# Designing a minibinder against a DUF4439 protein

The target is a bacterial DUF4439 domain-containing protein, and the sequence used here may be just one domain of it. Its site combines a helical surface, where hydrophobic side chains lie among polar and charged ones, with a loop near the C-terminus.

Target sequence: MTGTDALQTTLAAEHAAVWIYGVLGGQTSQSSQPALYDAVTTAYVTHRSRRDQLVRWVRDADEVPVAAEVAYELPNAARTPAELKAIGLQVEQRCAAAYADLVGRTTEDERAWGVNALVESAVRQLDFDGDPTDLPGIDA

Starting minibinder, 82 residues long: MSEFKISKEGAEEIIELLKSDEIFKKVIEKPLKEIGKTVEEVIEELREILKSPDDEGAYVYDPEIIAILQAIQELAKRLKKR

The two are predicted to dock like this:
Amino acid sequence: MTGTDALQTTLAAEHAAVWIYGVLGGQTSQSSQPALYDAVTTAYVTHRSRRDQLVRWVRDADEVPVAAEVAYELPNAARTPAELKAIGLQVEQRCAAAYADLVGRTTEDERAWGVNALVESAVRQLDFDGDPTDLPGIDA
Amino acid sequence: MSEFKISKEGAEEIIELLKSDEIFKKVIEKPLKEIGKTVEEVIEELREILKSPDDEGAYVYDPEIIAILQAIQELAKRLKKR
């Protein structure tokens, strides 16, 4: 499996993250849940930035970036703050796993970027009630 | 369960990775600084854990520090397998 394959697998994970955080953003109230809203909004921006970077690297390797799916399944109804946090936690766990794989299959700039992304996703799980002793949550 | 500690095995793995691969050291500088720590402080704390008679050492860490250290520990484990 090449480094470009790892970039594409990670890009697929980020496509899901962008879509899912878009849903969470629509379900989160800034007035009644300001901390959760800030976490969701920050994560959304971060995952869009990661997606865009992965697209650039895939194109630089003369490959066609994998497309996003039309929609993604959510593990719950996405109604309550606890449900929204559970979704954010799952997304960050999946992204952490993708970045751990990316780090193992890349070098130099891609690897350094992957290490940073993994650490960010591990810390972000705390915003979604992740258990610090289970981080970075890669077993999923 | 309420205590956030690093085991001696974890401390050894983290110290070894941070000493052997500058990328990891540089990457964690910023998130540690945001919570008032330096990489050097964390390395020294991990060394004190290794000297402790207890299996898990003397330091109880904030959740953000644990998240950072456990991510690094897991990467160290995966990279050793290669």
């Amino acid at each position: 499996m090449t480094g470009t394959d790892a970039l594409q697998t990670t890009l697929a994970a980020e496509h899901a993250a962008v879509w899912i955080y878009g849903v969470l953003g629509g379900q989160t109230s800034q007035s009644s849940q300001p901390a959760l809203y800030d976490a969701v909004t920050t994560a959304y921006v971060t995952h869009r930035s990661r997606r865009d970077q992965l697209v650039r690297w895939v194109r630089d390797a003369d490959e066609v970036p994998v497309a996003a799916e039309v929609a993604y399944e959510l593990p719950n109804a996405a109604r309550t703050p606890a449900e929204l946090k559970a979704i954010g936690l799952q997304v960050e766990q999946r992204c952490a796993a993708a970045y751990a794989d990316l780090v193992g299959r890349t070098t130099e700039d891609e690897r350094a970027w992957g290490v940073n992304a993994l650490v960010e996703s591990a810390v972000r799980q705390l915003d979604f009630d992740g258990d610090p002793t289970d981080l970075p949550g890669i077993d999923a | 369960m309420s205590e956030f500690k690093i085991s001696k095995e974890g401390a050894e793995e983290i110290i070894e990775l941070l000493k052997s691969d500058e990328i990891f050291k540089k990457v964690i500088e910023k998130p540690l600084k945001e919570i008032g720590k330096t990489v050097e402080e964390v390395i020294e704390e991990l060394r004190e854990i290794l000297k402790s008679p207890d299996d898990e050492g003397a330091y109880v860490y904030d959740p953000e520090i644990i998240a950072i250290l456990q991510a690094i520990q897991e990467l160290a484990k995966r990279l050793k397998k290669r």

At the start, binder helix 2 lies against target A112, V115, N116 and V119. Binder helix 4 runs along the same surface and reaches the target loop from P132 to I138. All mutations are in the binder, and every residue numbered above 82 belongs to the target.

The structures and all effects on binding are predictions, plausible but not measured. Each step starts from the running best, and its mutations carry forward only if the new design scores above it.

## The target's helical face and its borders

Step 1 changes P to H at position 31, in helix 2, and scores above the starting design. Proline rests against target V119; histidine keeps that contact and adds a hydrogen bond to target N116. A proline side chain cannot make such a bond, so this plausibly explains the gain, although packing also shifts elsewhere. H31 carries forward.

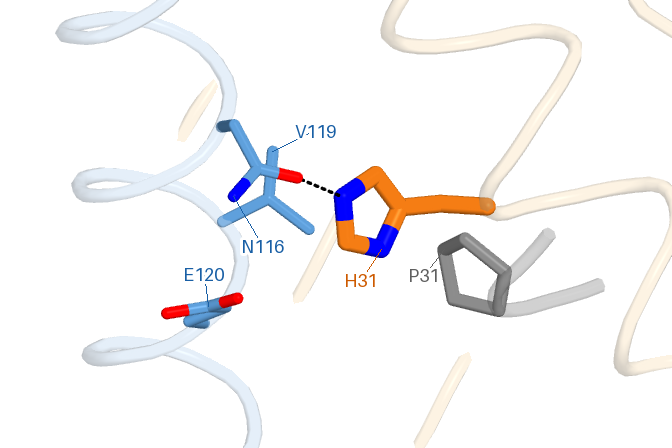
P to H at position 31, with the old side chain in gray, the new one in orange, and target N116, V119 and E120 in blue. The close-ups each come from a single predicted structure, whose polar contacts are dashed; the text goes by what most predictions agree on, which may be fewer bonds.

Step 2 combines I to R at position 23 with A to V at position 71, and the pair scores below the running best. I23 in helix 2 lies against target E108, R111 and A112, while A71 in helix 4 meets target L118. The mutant cannot be placed reliably on the target. Arginine may be repelled by R111, or valine may crowd a space suited to alanine.

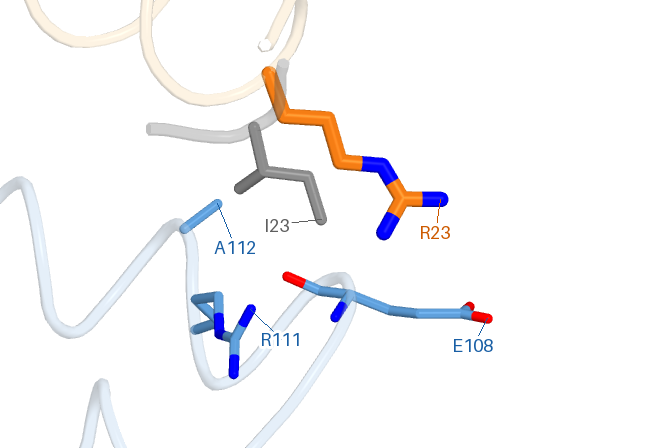
I to R at position 23, with target E108, R111 and A112.

Step 3 makes two mutations in helix 4, E to K at position 64 and Q to Y at position 73. Together they score above the running best. Position 64 only grazes target V123 and L126 with either charge. Q73 hardly reaches target I138, whereas Y73 settles against target P136. Aromatic rings often pack well on proline, which offers an explanation, though neither mutation is tested alone. Both are kept.

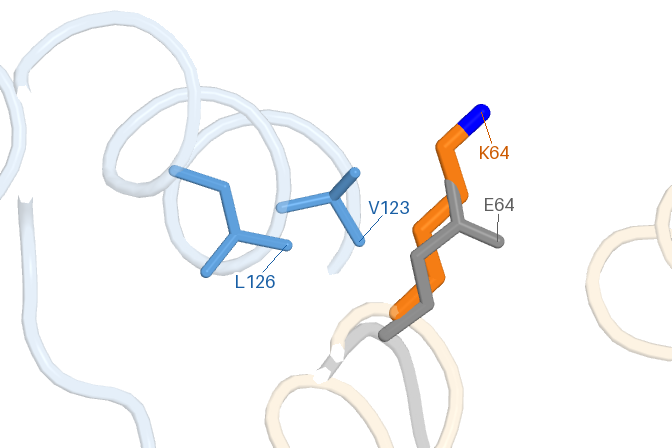
E to K at position 64, with target V123 and L126.

With V to F at position 27 and K to Y at position 77, step 4 scores far below the running best. V27 in helix 2 nestles among target A112, V115 and N116, while K77 in helix 4 only brushes target P136. The new complex is too uncertain to show contacts. The snug setting of V27 suggests that a ring is too large there, but the tyrosine could also contribute.

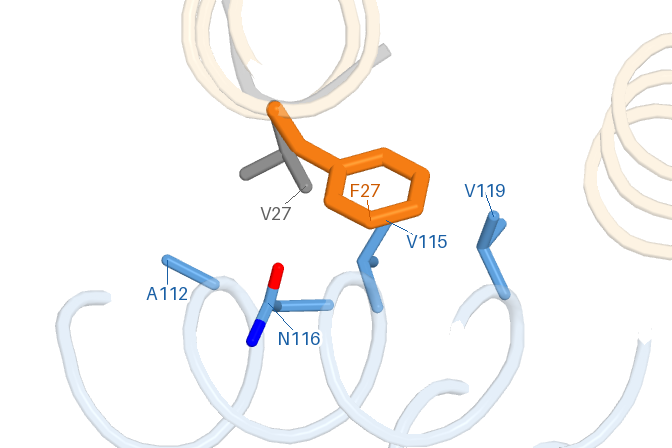
V to F at position 27, with target A112, V115, N116 and V119.

## The target's C-terminal loop

Step 5, K to I at position 5 and I to L at position 66, scores below the running best. K5 in strand 1 lightly touches target G137, I138 and D139, and isoleucine there makes no lasting contact. In helix 4, L66 sits on target P132 just as I66 does. Losing a weak attraction between the lysine and D139 is one possible cause.

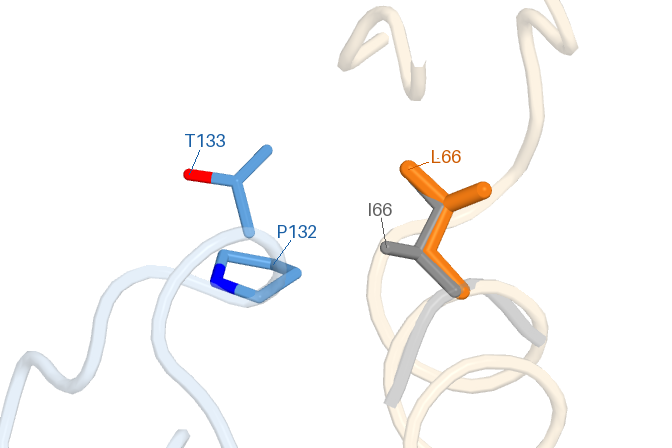
I to L at position 66, with target P132 and T133.

In step 6, K to Q at position 5 comes with E to N at position 74, and the design scores below the running best. Q5 loses the lysine's faint contact with the loop, while position 74 in helix 4 trades a glancing contact with target P136 for one with G137. Both mutations remove a charge, but such light contacts do not settle the cause.

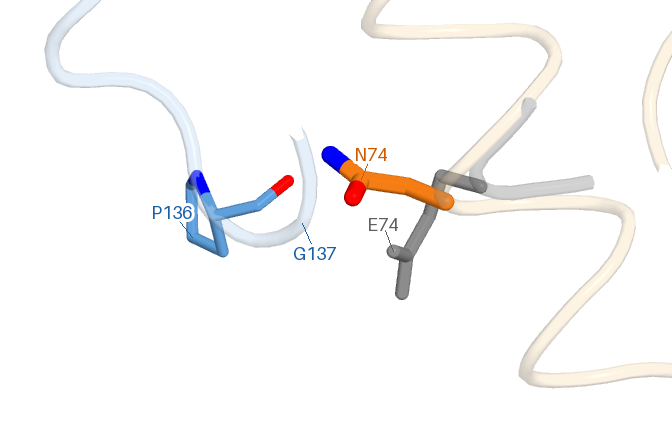
E to N at position 74, with target P136 and G137.

## Where binder helices 2 and 4 meet the target

Step 7 changes only F to Y at position 24, in helix 2, and scores below the running best. Either ring lies on target V115, and binder L75 even regains contact with that valine, so the contacts do not explain the drop. Perhaps the added hydroxyl is awkward to bury in a largely hydrophobic space.

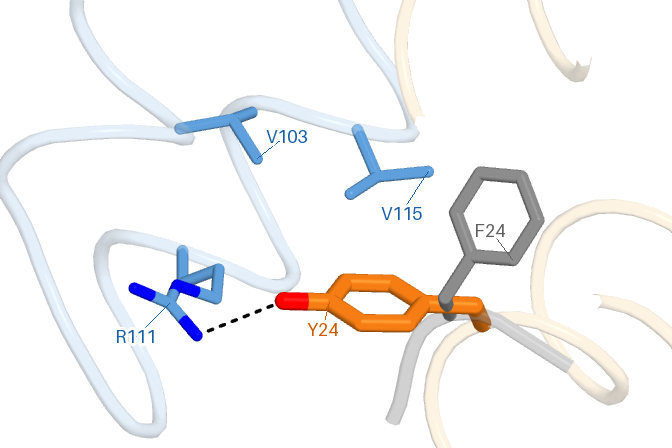
F to Y at position 24, with target V103, R111 and V115.

Step 8, I to M at position 66, scores about level with the running best. Methionine covers target P132 as isoleucine does, suggesting that this contact needs a nonpolar surface more than an exact shape. I66 stays.

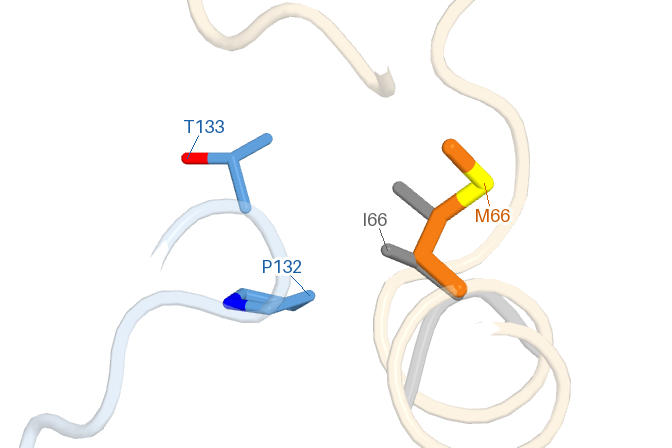
I to M at position 66, with target P132 and T133.

Step 9 pairs K to Y at position 5 with Q to W at position 70. The result scores below the running best. Y5 now leans on target I138. In helix 4, Q70 contacts target L135, and W70 extends this to A96 and A122. Meanwhile binder A71 gains target V119, and binder L75 loses target L118. The large rings may be shifting helix 4 at a cost that their new packing does not repay.

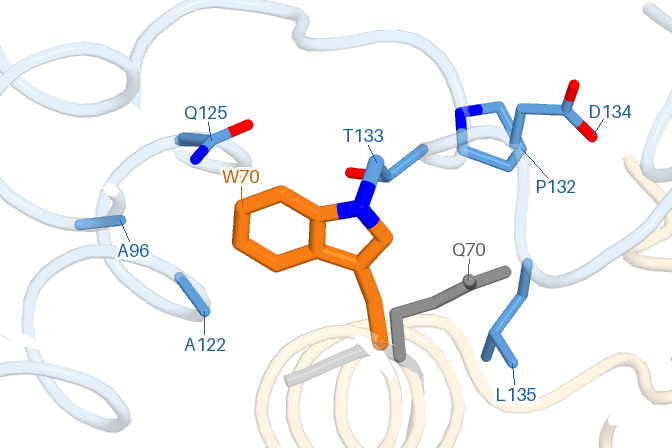
Q to W at position 70, with target residues including A96, A122 and L135.

Step 10 makes Q to W at position 70 alone, which scores below the running best. Tryptophan keeps the contact with target L135 and this time adds P132 and T133. Binder K30 also gains a hydrogen bond to target N116. These additions leave the drop unexplained, but they show that more contacts need not mean stronger predicted binding.

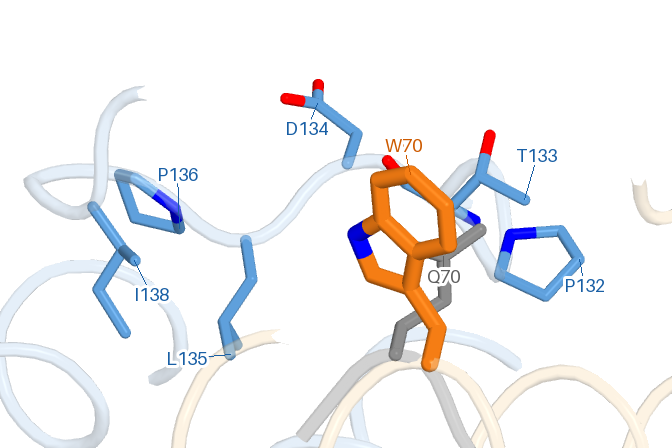
Q to W at position 70, with target loop residues including P132, T133 and L135.

For step 11, E to D at position 74, the design scores about the same as the running best. The shorter acid gives up a marginal contact with target P136, while binder K64 and I68 settle against target L126 and V123, respectively. Reaching P136 from here seems to matter little. E74 is retained.

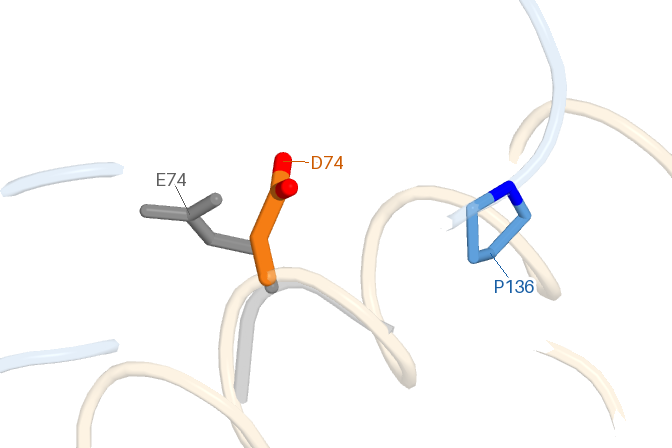
E to D at position 74, with target P136.

Step 12 introduces V to Y at position 27 and K to W at position 64, and scores far below the running best. V27 fits against target A112, V115 and N116, and K64 skims target V123 and L126; for the mutant, no trustworthy arrangement emerges. As in step 4, a ring at position 27 accompanies a large drop. Crowding there is a reasonable inference, although each case includes a second mutation.

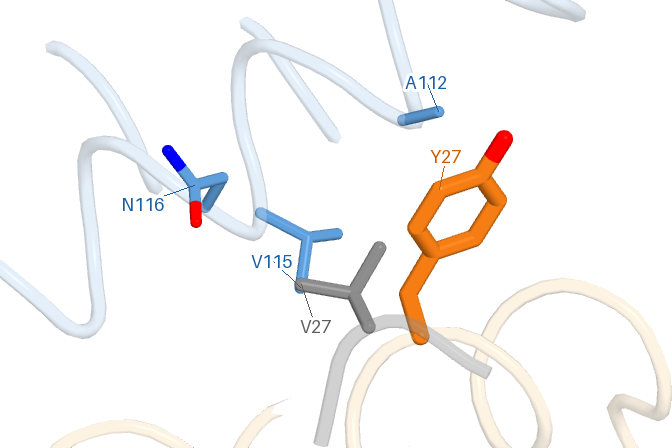
V to Y at position 27, with target A112, V115 and N116.

In step 13, F to I at position 24 and I to A at position 72 together score above the running best. I24 preserves the contact with target V115, and position 72 in helix 4 has no persistent target contact before or after. Binder K30 gains a hydrogen bond to target N116. The smaller side chains may let the helices seat differently, but their effects cannot be separated. Both carry forward.

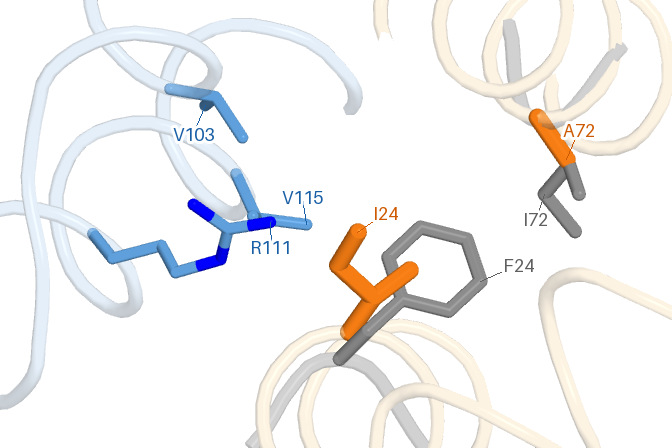
F to I at position 24 and I to A at position 72, with target V103, R111 and V115.

## The flanks of the site: target I138 and R111

Step 14 changes I to V at position 66 and scores on a par with the running best. Valine still lies on target P132 and also meets I138. Like methionine, it appears to be an adequate nonpolar partner without any advantage, so I66 remains.

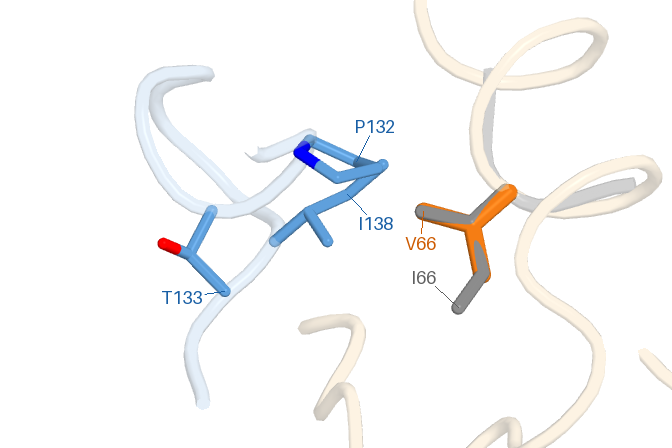
I to V at position 66, with target P132, T133 and I138.

Step 15 joins E to Y at position 56 with Q to R at position 70, and scores above the running best. E56 in strand 2 holds a negative charge near target D139. Tyrosine removes that charge and lies against target I138. R70 keeps the contact with target L135, while binder F4 loses target T133. Replacing repulsion with packing is a plausible reason, though arginine may also help beside this acidic loop. Both mutations are kept.

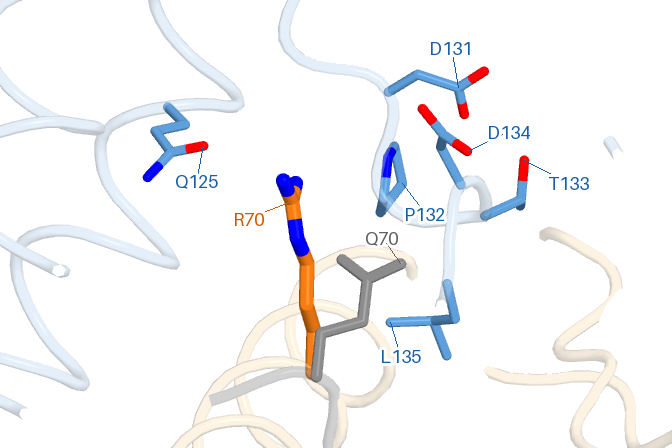
Q to R at position 70, with target residues including D131, D134 and L135.

With I to V at position 6 and D to E at position 21, step 16 scores below the running best. Position 6 in strand 1 only grazes target I138 either way, and the acid at position 21, in a binder loop, keeps its salt bridge to target R111. Binder R78 loses contact with target A97. The longer acid might nudge the binder, or valine might loosen its fold, but the contacts do not decide this.

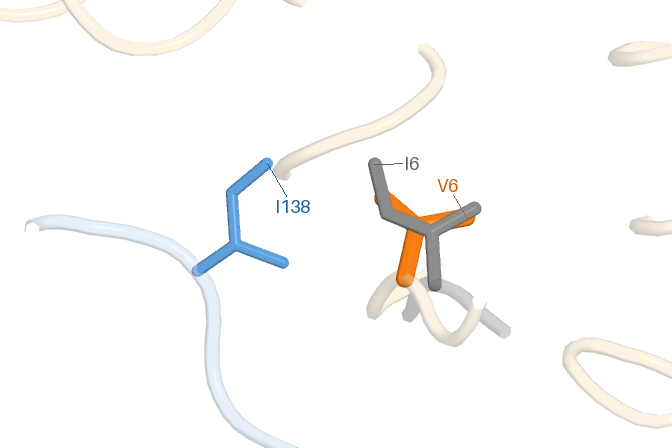
I to V at position 6, with target I138.

Step 17, D to M at position 21, scores far below the running best. The salt bridge to target R111 gives way to a faint touch, and binder R78 loses target A97. Binder R70 gains a hydrogen bond to the backbone of target D134 and contact with P136, without making up the difference. Because this mutation stands alone, it points to the salt bridge as a major support of predicted binding.

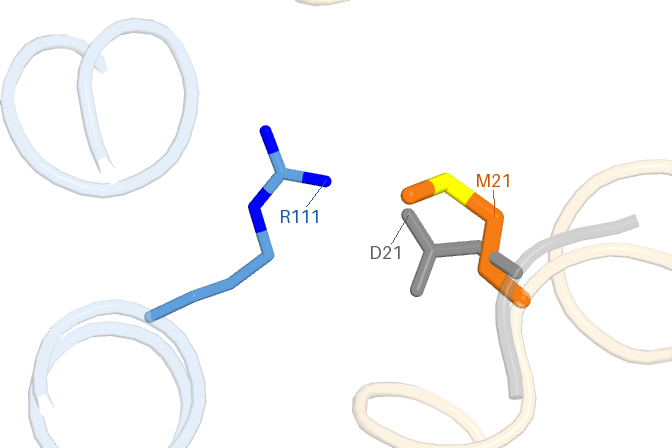
D to M at position 21, with target R111.

## The whole interface

The overall best design comes from step 15. It scores far above the start, and its interface is predicted with confidence. It carries F to I at position 24, P to H at 31, E to Y at 56, E to K at 64, Q to R at 70, I to A at 72 and Q to Y at 73.

Final sequence: MSEFKISKEGAEEIIELLKSDEIIKKVIEKHLKEIGKTVEEVIEELREILKSPDDYGAYVYDPKIIAILRAAYELAKRLKKR

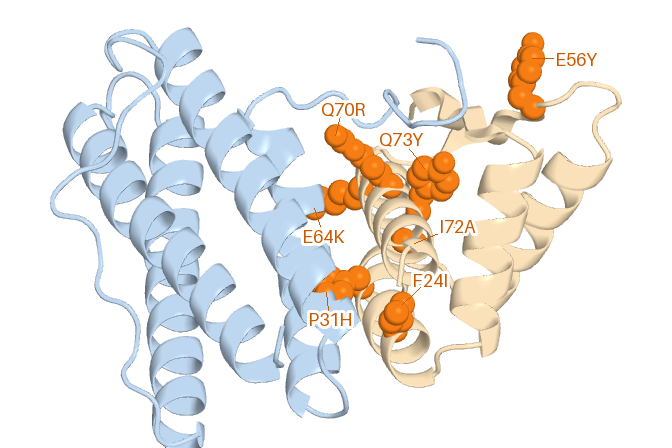
The final complex, with the target in pale blue, the binder in pale orange, and side chains that differ from the start as orange spheres.

The predictions favor a binder that covers the target's helical face with aliphatic side chains: I23, I24 and V27 around target A112 and V115, and A67, A71 and L75 across target V103, L118, V119 and V123. Polar partners border this patch. The best supported, each by a single mutation, are aspartate at position 21 for target R111 and histidine at position 31 for target N116. In the final model, binder K30 also bonds to N116, and binder R78 pairs with target D101.

Along the target loop, the favored design has a medium-sized nonpolar residue at position 66 on P132, tyrosines at positions 73 and 56 on P136 and I138, and arginine at position 70 on L135. The tyrosines and arginine are supported only by paired mutations.

The predictions argue most directly against losing the acid at position 21, and against tyrosine at 24 or tryptophan at 70. With less certainty, they also disfavor aromatic rings at position 27, replacing the lysine at position 5, and leaving a negative charge beside target D139.